The target is a YdhG-like domain-containing protein from Erysipelotrichales. The site is a largely helical surface with adjoining loops, and it mixes charged side chains with aromatic and aliphatic ones.

Target sequence: MWQCPKCKRVFKRKNQSHYCGEKPTTIDEYIARQEKEIQPLLIELKDIINKAIPEAKATIAWGMPTWKNNDNIIHFAVNKNDISLYPGKEAVLFFHDHLSDYKVHNGVIKILFTQPLSEKLITKIAKWCYLQDINQE

The binder is an antibody Fv, which starts as: VH: EVQLVQSGAEVKKPGSSVKVSCKASGYLSIVDLISWVRQAPGQGLEWMGEIDPSDGITYYAQKFQGRVTITADESTSTAYMELSSLRSEDTAVYYCARENGFLLAFDYWGQGTLVTVSS VL: NFMLTQPHSVSESPGKTVTISCTRSSGNIKSSSVQWYQQRPGSAPTTVIYRNSNRFSGVPDRFSGSIDSSSNSASLTISGLKTEDEADYYCQSDDQSTDEIVFGGGTKLTVL

Co-folded model of the target and the binder:
């Protein structure tokens, strides 16, 4: 085990080759690195999730905007033409009859940049995920 | 196990406002919403708006935007719907209903409040 | 918003089967779940079907709900009709583009 002295990531081999750039440490830093045109949409998504689950910690995990309490609750990531929302497989199964307008793959919901965000649906998904997390206590 | 009890019938003049209360007896989860639905005599159900009682966030039908205000008092477990600038076509029975966040459906309805608008 | 169109009335004899349709005018019927409510005269509505096909607690199994993508519609089917089934029936869905709730116009079921 070797920890890079610069980026602090842990690897199996000493001096293992890797991309050693600084990663964003906050959701706002993550959003600020995205294309200017989509930043308002990402801010809206962040604000919806923050309002839905105010007790969860907003942070970065897996290189993505993440809300965490006991475990990681929900993430999102920006792709070329869409946003991946990661509520987990159980949430996707539960909400399946409200997700037909989205591409859904392996517990991931794809939201096109051209799709309006349903504040109500995103709120329901985030709150549902949070209730699962706190009921594990 | 949840019961929604509404305030009594009201008679109003055109141009005035009405405020109907809906008291929830029983537990509301953070995923539950309270909706207001009206029904004019001999007509169908018409959704007016809803509130998340946990944070006060509201959603309104476009038809009622600017005339309806939905509020909640978490300490008394009571939601309110206020409709302003009343007209005769606002004569209806006004229902509150709980949207159950696990069923994604209205599972409990208040008894209804008749509001009559006449000069 | 889209509209949910129901027949104004349907009638059928006791013991027979009736189907009440609910057609979505724009967008896909599958975009959100469809609920069904029963309303008897002078009473508040009660839940019959939630999330397309699930019976609410205490609803007899002769009530069933379904979705038909090809006609862009939902249906409530009542088999073994009883005179107590005589009521108004409403379908309901969500408009995710506006975050509004939409009811169908209602169907009066008469059991002859």
């Amino acid at each position: 085990m070797w920890q890079c002295p610069k980026c602090k990531r842990v690897f199996k081999r000493k001096n293992q080759s890797h991309y050693c750039g600084e990663k964003p440490t906050t959701i706002d830093e993550y959003i600020a690195r995205q294309e200017k045109e989509i930043q308002p949409l990402l801010i809206e998504l962040k604000d919806i999730i923050n309002k839905a689950i105010p007790e969860a910690k907003a942070t970065i995990a897996w290189g993505m905007p993440t809300w965490k309490n006991n475990d990681n609750i929900i993430h999102f990531a920006v792709n070329k033409n869409d946003i991946s929302l990661y509520p987990g497989k159980e949430a996707v199964l539960f909400f399946h009859d409200h997700l037909s307008d989205y591409k859904v793959h392996n517990g991931v919901i794809k939201i096109l940049f051209t799709q309006p965000l349903s504040e109500k649906l995103i709120t329901k998904i985030a709150k549902w995920c949070y209730l699962q997390d706190i009921n594990q206590e | 196990e949840v019961q929604l009890v509404q305030s009594g019938a009201e008679v109003k003049k055109p141009g005035s406002s009405v405020k109907v209360s809906c008291k929830a007896s029983g537990y509301l989860s953070i995923v539950d919403l309270i909706s207001w639905v009206r029904q004019a005599p001999g007509q169908g159900l018409e959704w007016m708006g809803e509130i998340d009682p946990s944070d006060g966030i509201t959603y309104y039908a476009q038809k009622f935007q600017g005339r309806v205000t939905i509020t909640a008092d978490e300490s008394t477990s009571t939601a309110y719907m206020e409709l302003s600038s009343l007209r005769s076509e606002d004569t209806a029975v006004y229902y509150c209903a709980r949207e159950n966040g696990f069923l994604l459906a209205f599972d409990y309805w208040g008894q209804g409040t008749l509001v009559t608008v006449s000069s | 918003n889209f509209m949910l169109t129901q027949p104004h009335s349907v009638s059928e004899s006791p013991g027979k089967t009736v189907t009440i349709s609910c057609t979505r005018s724009s967008g896909n019927i599958k975009s959100s779940s469809v609920q069904w409510y029963q309303q008897r005269p002078g009473s508040a509505p009660t839940t019959v079907i939630y999330r397309n096909s699930n019976r609410f607690s205490g609803v007899p199994d002769r009530f069933s709900g379904s979705i038909d993508s090809s006609s862009n519609s939902a249906s409530l089917t009542i088999s073994g009709l009883k005179t107590e089934d005589e009521a108004d029936y409403y379908c309901q869905s969500d408009d995710q583009s506006t975050d509004e709730i939409v009811f169908g116009g209602g169907t009066k079921l008469t059991v002859l």

Numbering runs sequentially along each chain and follows no antibody scheme. One target helix presents three lysines, K120, K124 and K127, followed by the hydrophobic W128, Y130 and L131. Nearby, the target's F94 and F95 lead into a loop running from H96 to D101. The heavy chain mostly faces the helix, and the light chain covers the loop and the start of the helix.

Each step alters the incumbent, meaning the best design so far. All structures and effects on binding here come from computation, and none from experiment.

The first step pairs heavy-chain G101S, in CDR-H3, with light-chain S32N, in CDR-L1, and is predicted to be very harmful. The original glycine only grazes the target's F94, and the original serine only grazes its D97 and H98. The variant cannot be placed reliably on the target, so there are no new contacts to read. Either position may lack room for the new side chain, but the blame cannot be divided.

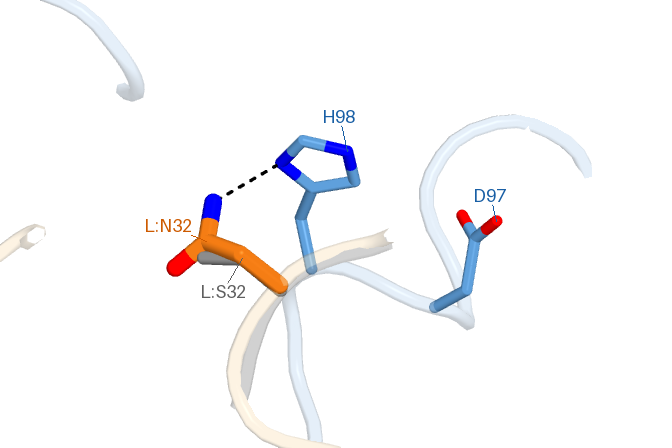
Light-chain S32N beside target D97 and H98, with the old side chain in gray, the new one in orange and target residues in blue. The close-ups each come from a single predicted structure, whose polar contacts are dashed; only those that persist from model to model count as bonds in the text.

Heavy-chain E50Y, in CDR-H2, is also predicted to be very harmful. The glutamate forms a salt bridge with the target's K120, whereas the tyrosine variant has no dependable binding mode. A likely reason is that tyrosine removes the negative charge facing the lysine while adding a bulky ring.

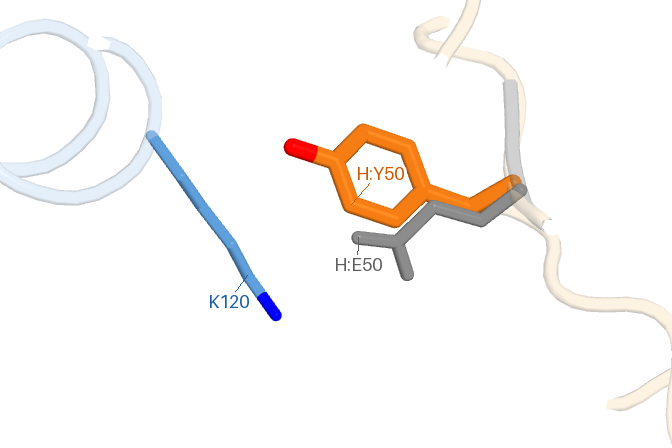
Heavy-chain E50Y with target K120.

With heavy-chain L104S, in CDR-H3, the prediction is again severe harm. Leucine rests against the target's H98, and with serine no convincing complex emerges. A small polar side chain probably cannot replace the nonpolar surface that leucine offers the histidine ring.

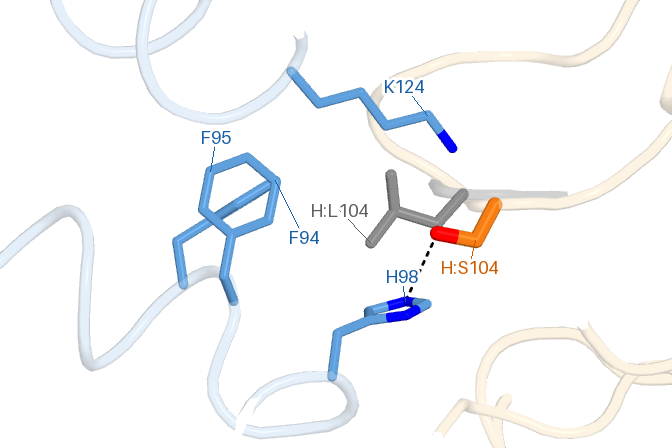
Heavy-chain L104S among target F94, F95, H98 and K124.

Next comes heavy-chain S54W, in CDR-H2, which is predicted to be harmful, though less so than the earlier steps. The serine makes a hydrogen bond to the target's K127, while the tryptophan holds no consistent contact. The larger side chain seems to give up a polar interaction and gain no packing in return.

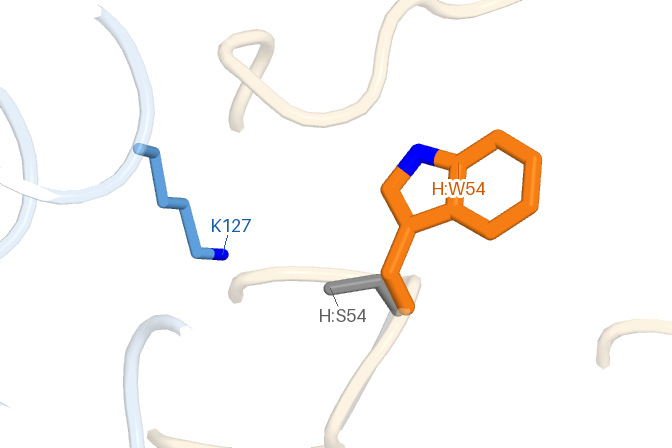
Heavy-chain S54W with target K127.

Combining heavy-chain E50Y with heavy-chain E99Y, in CDR-H3, is predicted to be very harmful. The two glutamates form salt bridges with the target's K120 and K124 respectively, and with two tyrosines the binder's placement becomes uncertain. Because heavy-chain E50Y does severe damage alone, this step says little about the other substitution.

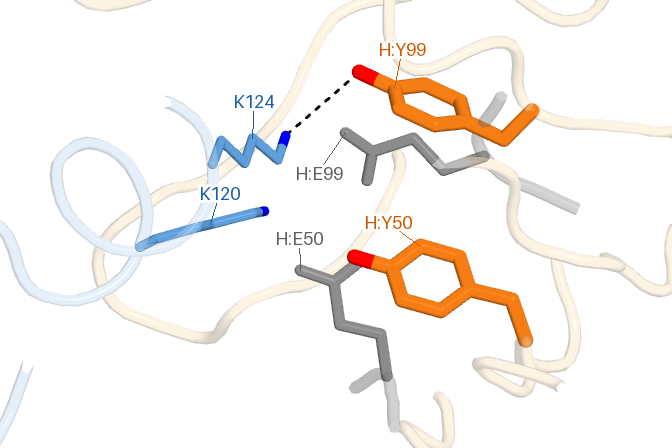
Heavy-chain E99Y and E50Y with target K120 and K124.

Heavy-chain Y59D, in CDR-H2, together with heavy-chain F102V, in CDR-H3, is predicted to do great harm. The tyrosine lies against the target's K120, and the phenylalanine against its W128 and L131. The variant yields no trustworthy complex. An aspartate near a lysine might look attractive, but both substitutions remove an aromatic ring, and lost packing at either position could be responsible.

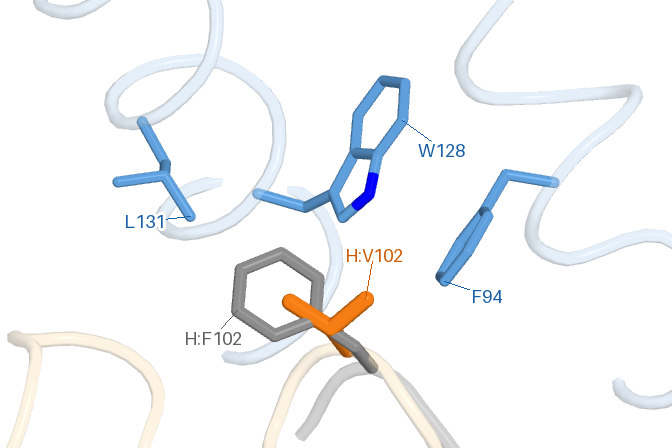
Heavy-chain F102V with target F94, W128 and L131.

Heavy-chain E99W, made alone, is predicted to be very harmful. The glutamate's salt bridge with the target's K124 is removed, and the binder finds no reliable position. This time the effect belongs to one residue, which suggests that the position needs its charge, cannot house a large ring, or both. The starting design is still the incumbent.

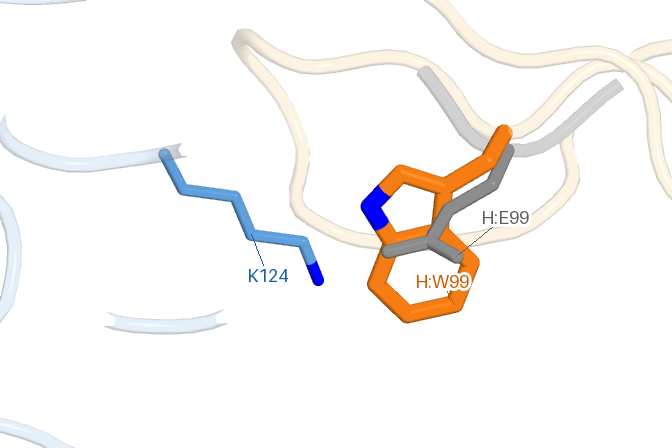
Heavy-chain E99W with target K124.

Light-chain Q96N, in CDR-L3, is predicted to be helpful, and the variant becomes the incumbent. Glutamine makes a hydrogen bond to the backbone of the target's H98. Asparagine, one methylene shorter, only brushes the target's H98, S118 and L121, while heavy-chain L104 gains packing against the target's F94. The local contacts do not explain the gain, although the shorter amide may let the neighbouring loops settle better.

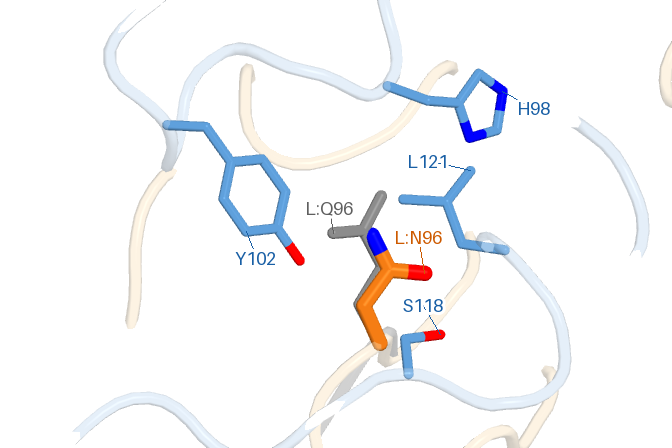
Light-chain Q96N among target H98, Y102, S118 and L121.

On this new background, heavy-chain F102L is predicted to be harmless but no better, so it is not kept. The phenylalanine now packs against the target's L131, whereas leucine only skims its F94, W128 and L131. Elsewhere, light-chain R51 trades its salt bridge with target D97 for packing against target F94. Light-chain S33 loses its packing with target D97, as does heavy-chain Y59 with target E119. With so little net effect, the aromatic ring appears dispensable.

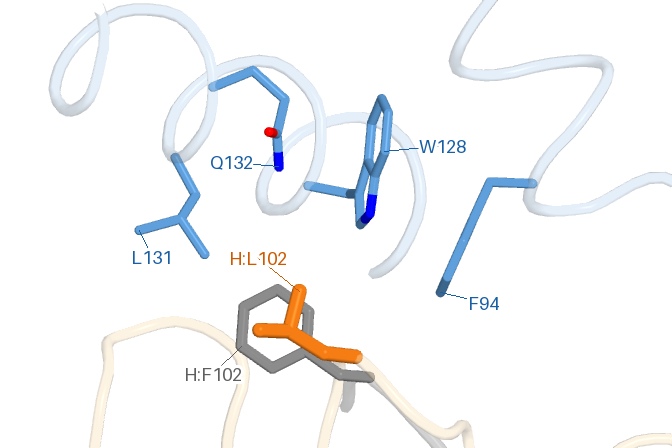
Heavy-chain F102L with target F94, W128, L131 and Q132.

In CDR-H1, heavy-chain V31Y is predicted to be very harmful. Valine and tyrosine both pack against the target's K127 and L131, so the visible losses lie elsewhere: heavy-chain I30 comes off target L131, and heavy-chain L104 comes off target F94. The larger ring plausibly props the surfaces apart. A residue can keep its own partners and still cost its neighbours theirs.

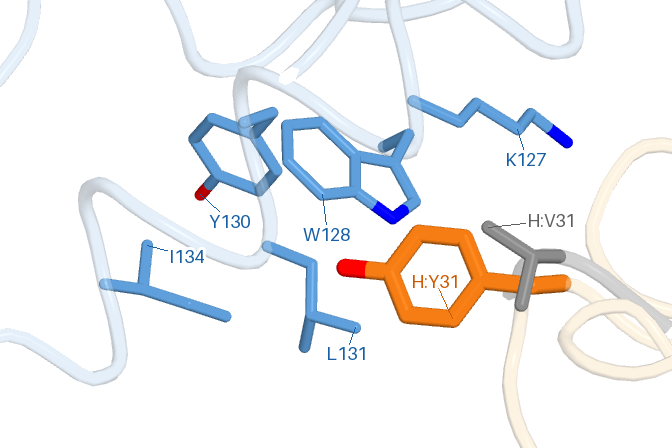
Heavy-chain V31Y among target K127, W128, Y130, L131 and I134.

Heavy-chain L33M, also in CDR-H1, is predicted to be harmless, with no gain that would displace the incumbent. Leucine makes only glancing contact with the target's K120 and K124, and methionine with K120 alone. Exchanging similar hydrophobic side chains probably matters little where neither is much engaged.

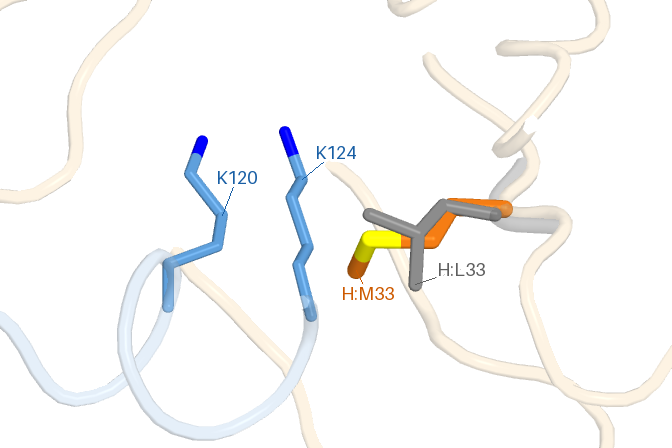
Heavy-chain L33M with target K120 and K124.

For heavy-chain E50D the predicted effect is neutral, and the incumbent stays. Glutamate both packs against the target's K120 and forms a salt bridge with it. Aspartate keeps the bridge without the packing, and heavy-chain L104 loses its packing with target F94. Set beside the tyrosine result, this suggests that a compact acid suits the position and that its exact length is secondary.

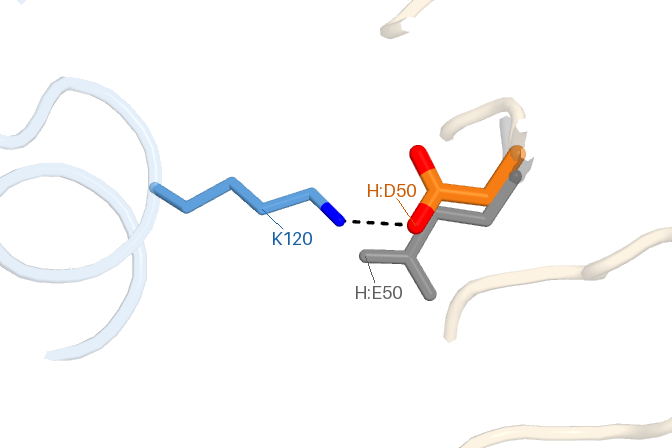
Heavy-chain E50D with target K120.

Heavy-chain F102L returns alongside light-chain S32T, and the pair is predicted to be helpful, so both enter the incumbent. As before, leucine exchanges the phenylalanine's packing against target L131 for faint contacts. The serine, which by now makes a hydrogen bond to target H98, gives way to a threonine that packs against that histidine. Light-chain S31 gains a backbone hydrogen bond to target S100, while light-chain S33 stops packing against target H98. Since the leucine alone is neutral on the same background, the threonine appears to make the difference, at least in its company. The added methyl group may help seat CDR-L1 along the target loop.

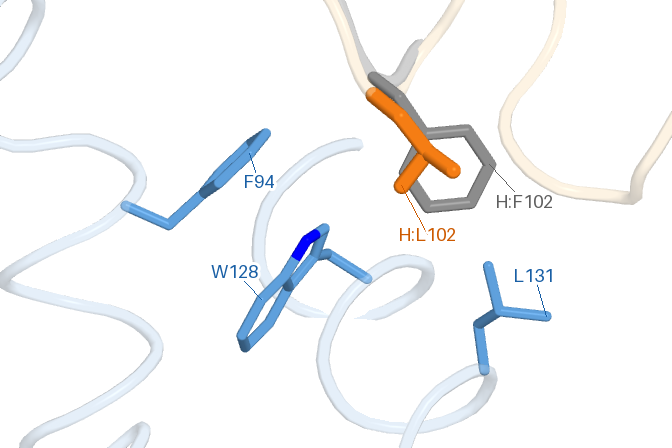
Heavy-chain F102L with target F94, W128 and L131.

Light-chain D94E, in CDR-L3, is predicted to be harmful and is dropped. Aspartate forms a salt bridge with the target's K124. Glutamate keeps it and adds both a bridge and packing with target K120, and light-chain S33 regains its packing with target H98. These contacts do not account for the outcome, and they warn against judging a design by how many interactions it displays.

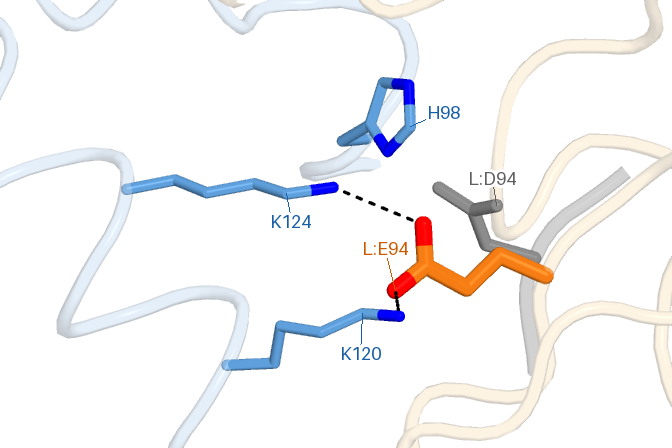
Light-chain D94E with target H98, K120 and K124.

Severe harm is predicted for light-chain S31Y, in CDR-L1. The serine makes hydrogen bonds to the target's D101 and, through its backbone, to the target's S100. With tyrosine, no reliable complex is obtained. A small hydroxyl side chain presumably lets the two loops approach closely, whereas tyrosine carries its hydroxyl at the far end of a ring.

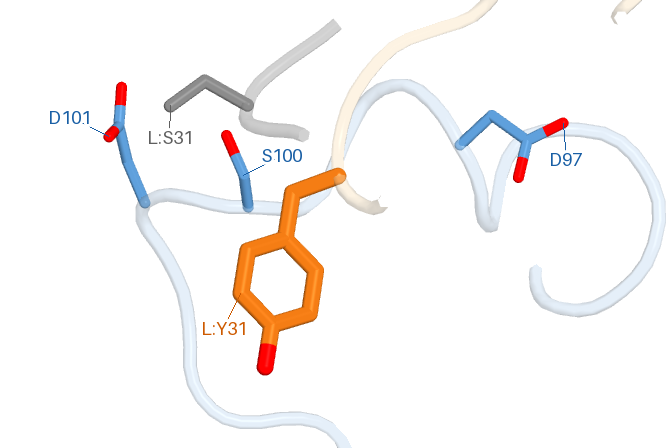
Light-chain S31Y with target D97, S100 and D101.

Heavy-chain D52F, in CDR-H2, is predicted to be helpful and joins the incumbent. The aspartate's salt bridge with target K127 is replaced by phenylalanine packing against target T123 and K127. Heavy-chain Y59 gains a hydrogen bond to target T123, and light-chain D94 loses its bridge with target K124. Lysine has a long hydrocarbon stem as well as a charged tip, and covering that stem and the nearby threonine may be worth more here than the ion pairs given up.

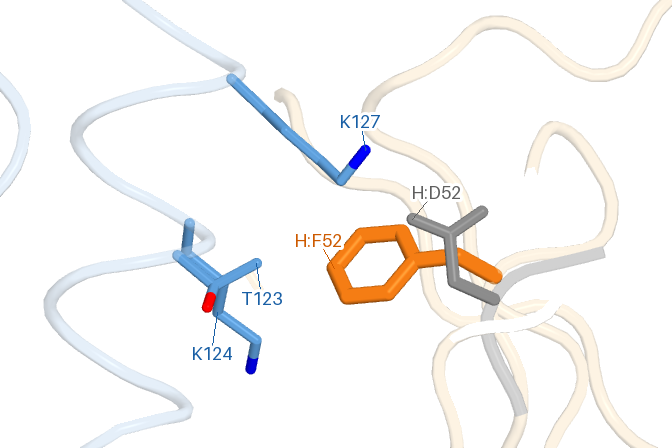
Heavy-chain D52F with target T123, K124 and K127.

The best design overall thus carries heavy-chain D52F and F102L with light-chain S32T and Q96N. It is predicted to be far better than the start, and its interface is modelled with confidence. In that model the target's K127 still has an acidic partner, heavy-chain D55, and light-chain N96 packs against target S118 and makes a backbone hydrogen bond to it.

Final sequence: VH: EVQLVQSGAEVKKPGSSVKVSCKASGYLSIVDLISWVRQAPGQGLEWMGEIFPSDGITYYAQKFQGRVTITADESTSTAYMELSSLRSEDTAVYYCARENGLLLAFDYWGQGTLVTVSS VL: NFMLTQPHSVSESPGKTVTISCTRSSGNIKSTSVQWYQQRPGSAPTTVIYRNSNRFSGVPDRFSGSIDSSSNSASLTISGLKTEDEADYYCQSDDNSTDEIVFGGGTKLTVL

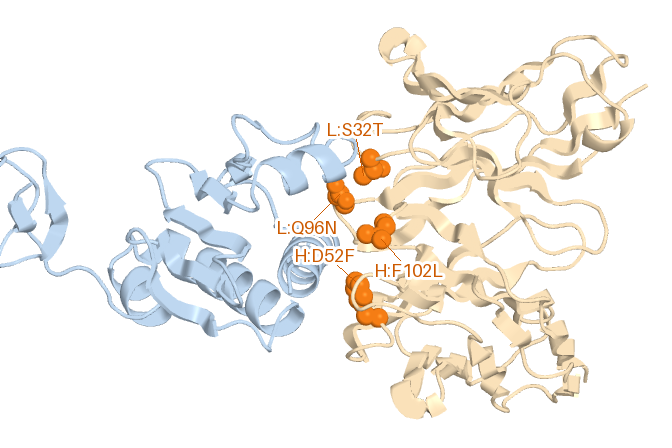
The whole final complex, with the target in pale blue, the binder in pale orange and the side chains that differ from the start as orange spheres.

Against this target, the predictions favor acids facing K120 and K124: glutamate or aspartate at heavy-chain 50, and glutamate at heavy-chain 99. Around the target's T123 and K127 they favor phenylalanine at heavy-chain 52, with an acid nearby at heavy-chain 55. Hydrophobic packing comes from heavy-chain I30 and V31 near target L131, and from heavy-chain L104 against target F94 and F95, while heavy-chain 102 accepts either leucine or phenylalanine.

Along the target loop, the favored side chains are small and polar, with serine at light-chain 31, threonine at light-chain 32 and asparagine close by at light-chain 96. Light-chain S33, R51 and D99 add polar contacts in the model, though no step tests them. The predictions disfavor large aromatic residues at heavy-chain 31, 50, 54 and 99 and at light-chain 31, as well as shrinking heavy-chain L104 to serine or lengthening light-chain D94 to glutamate.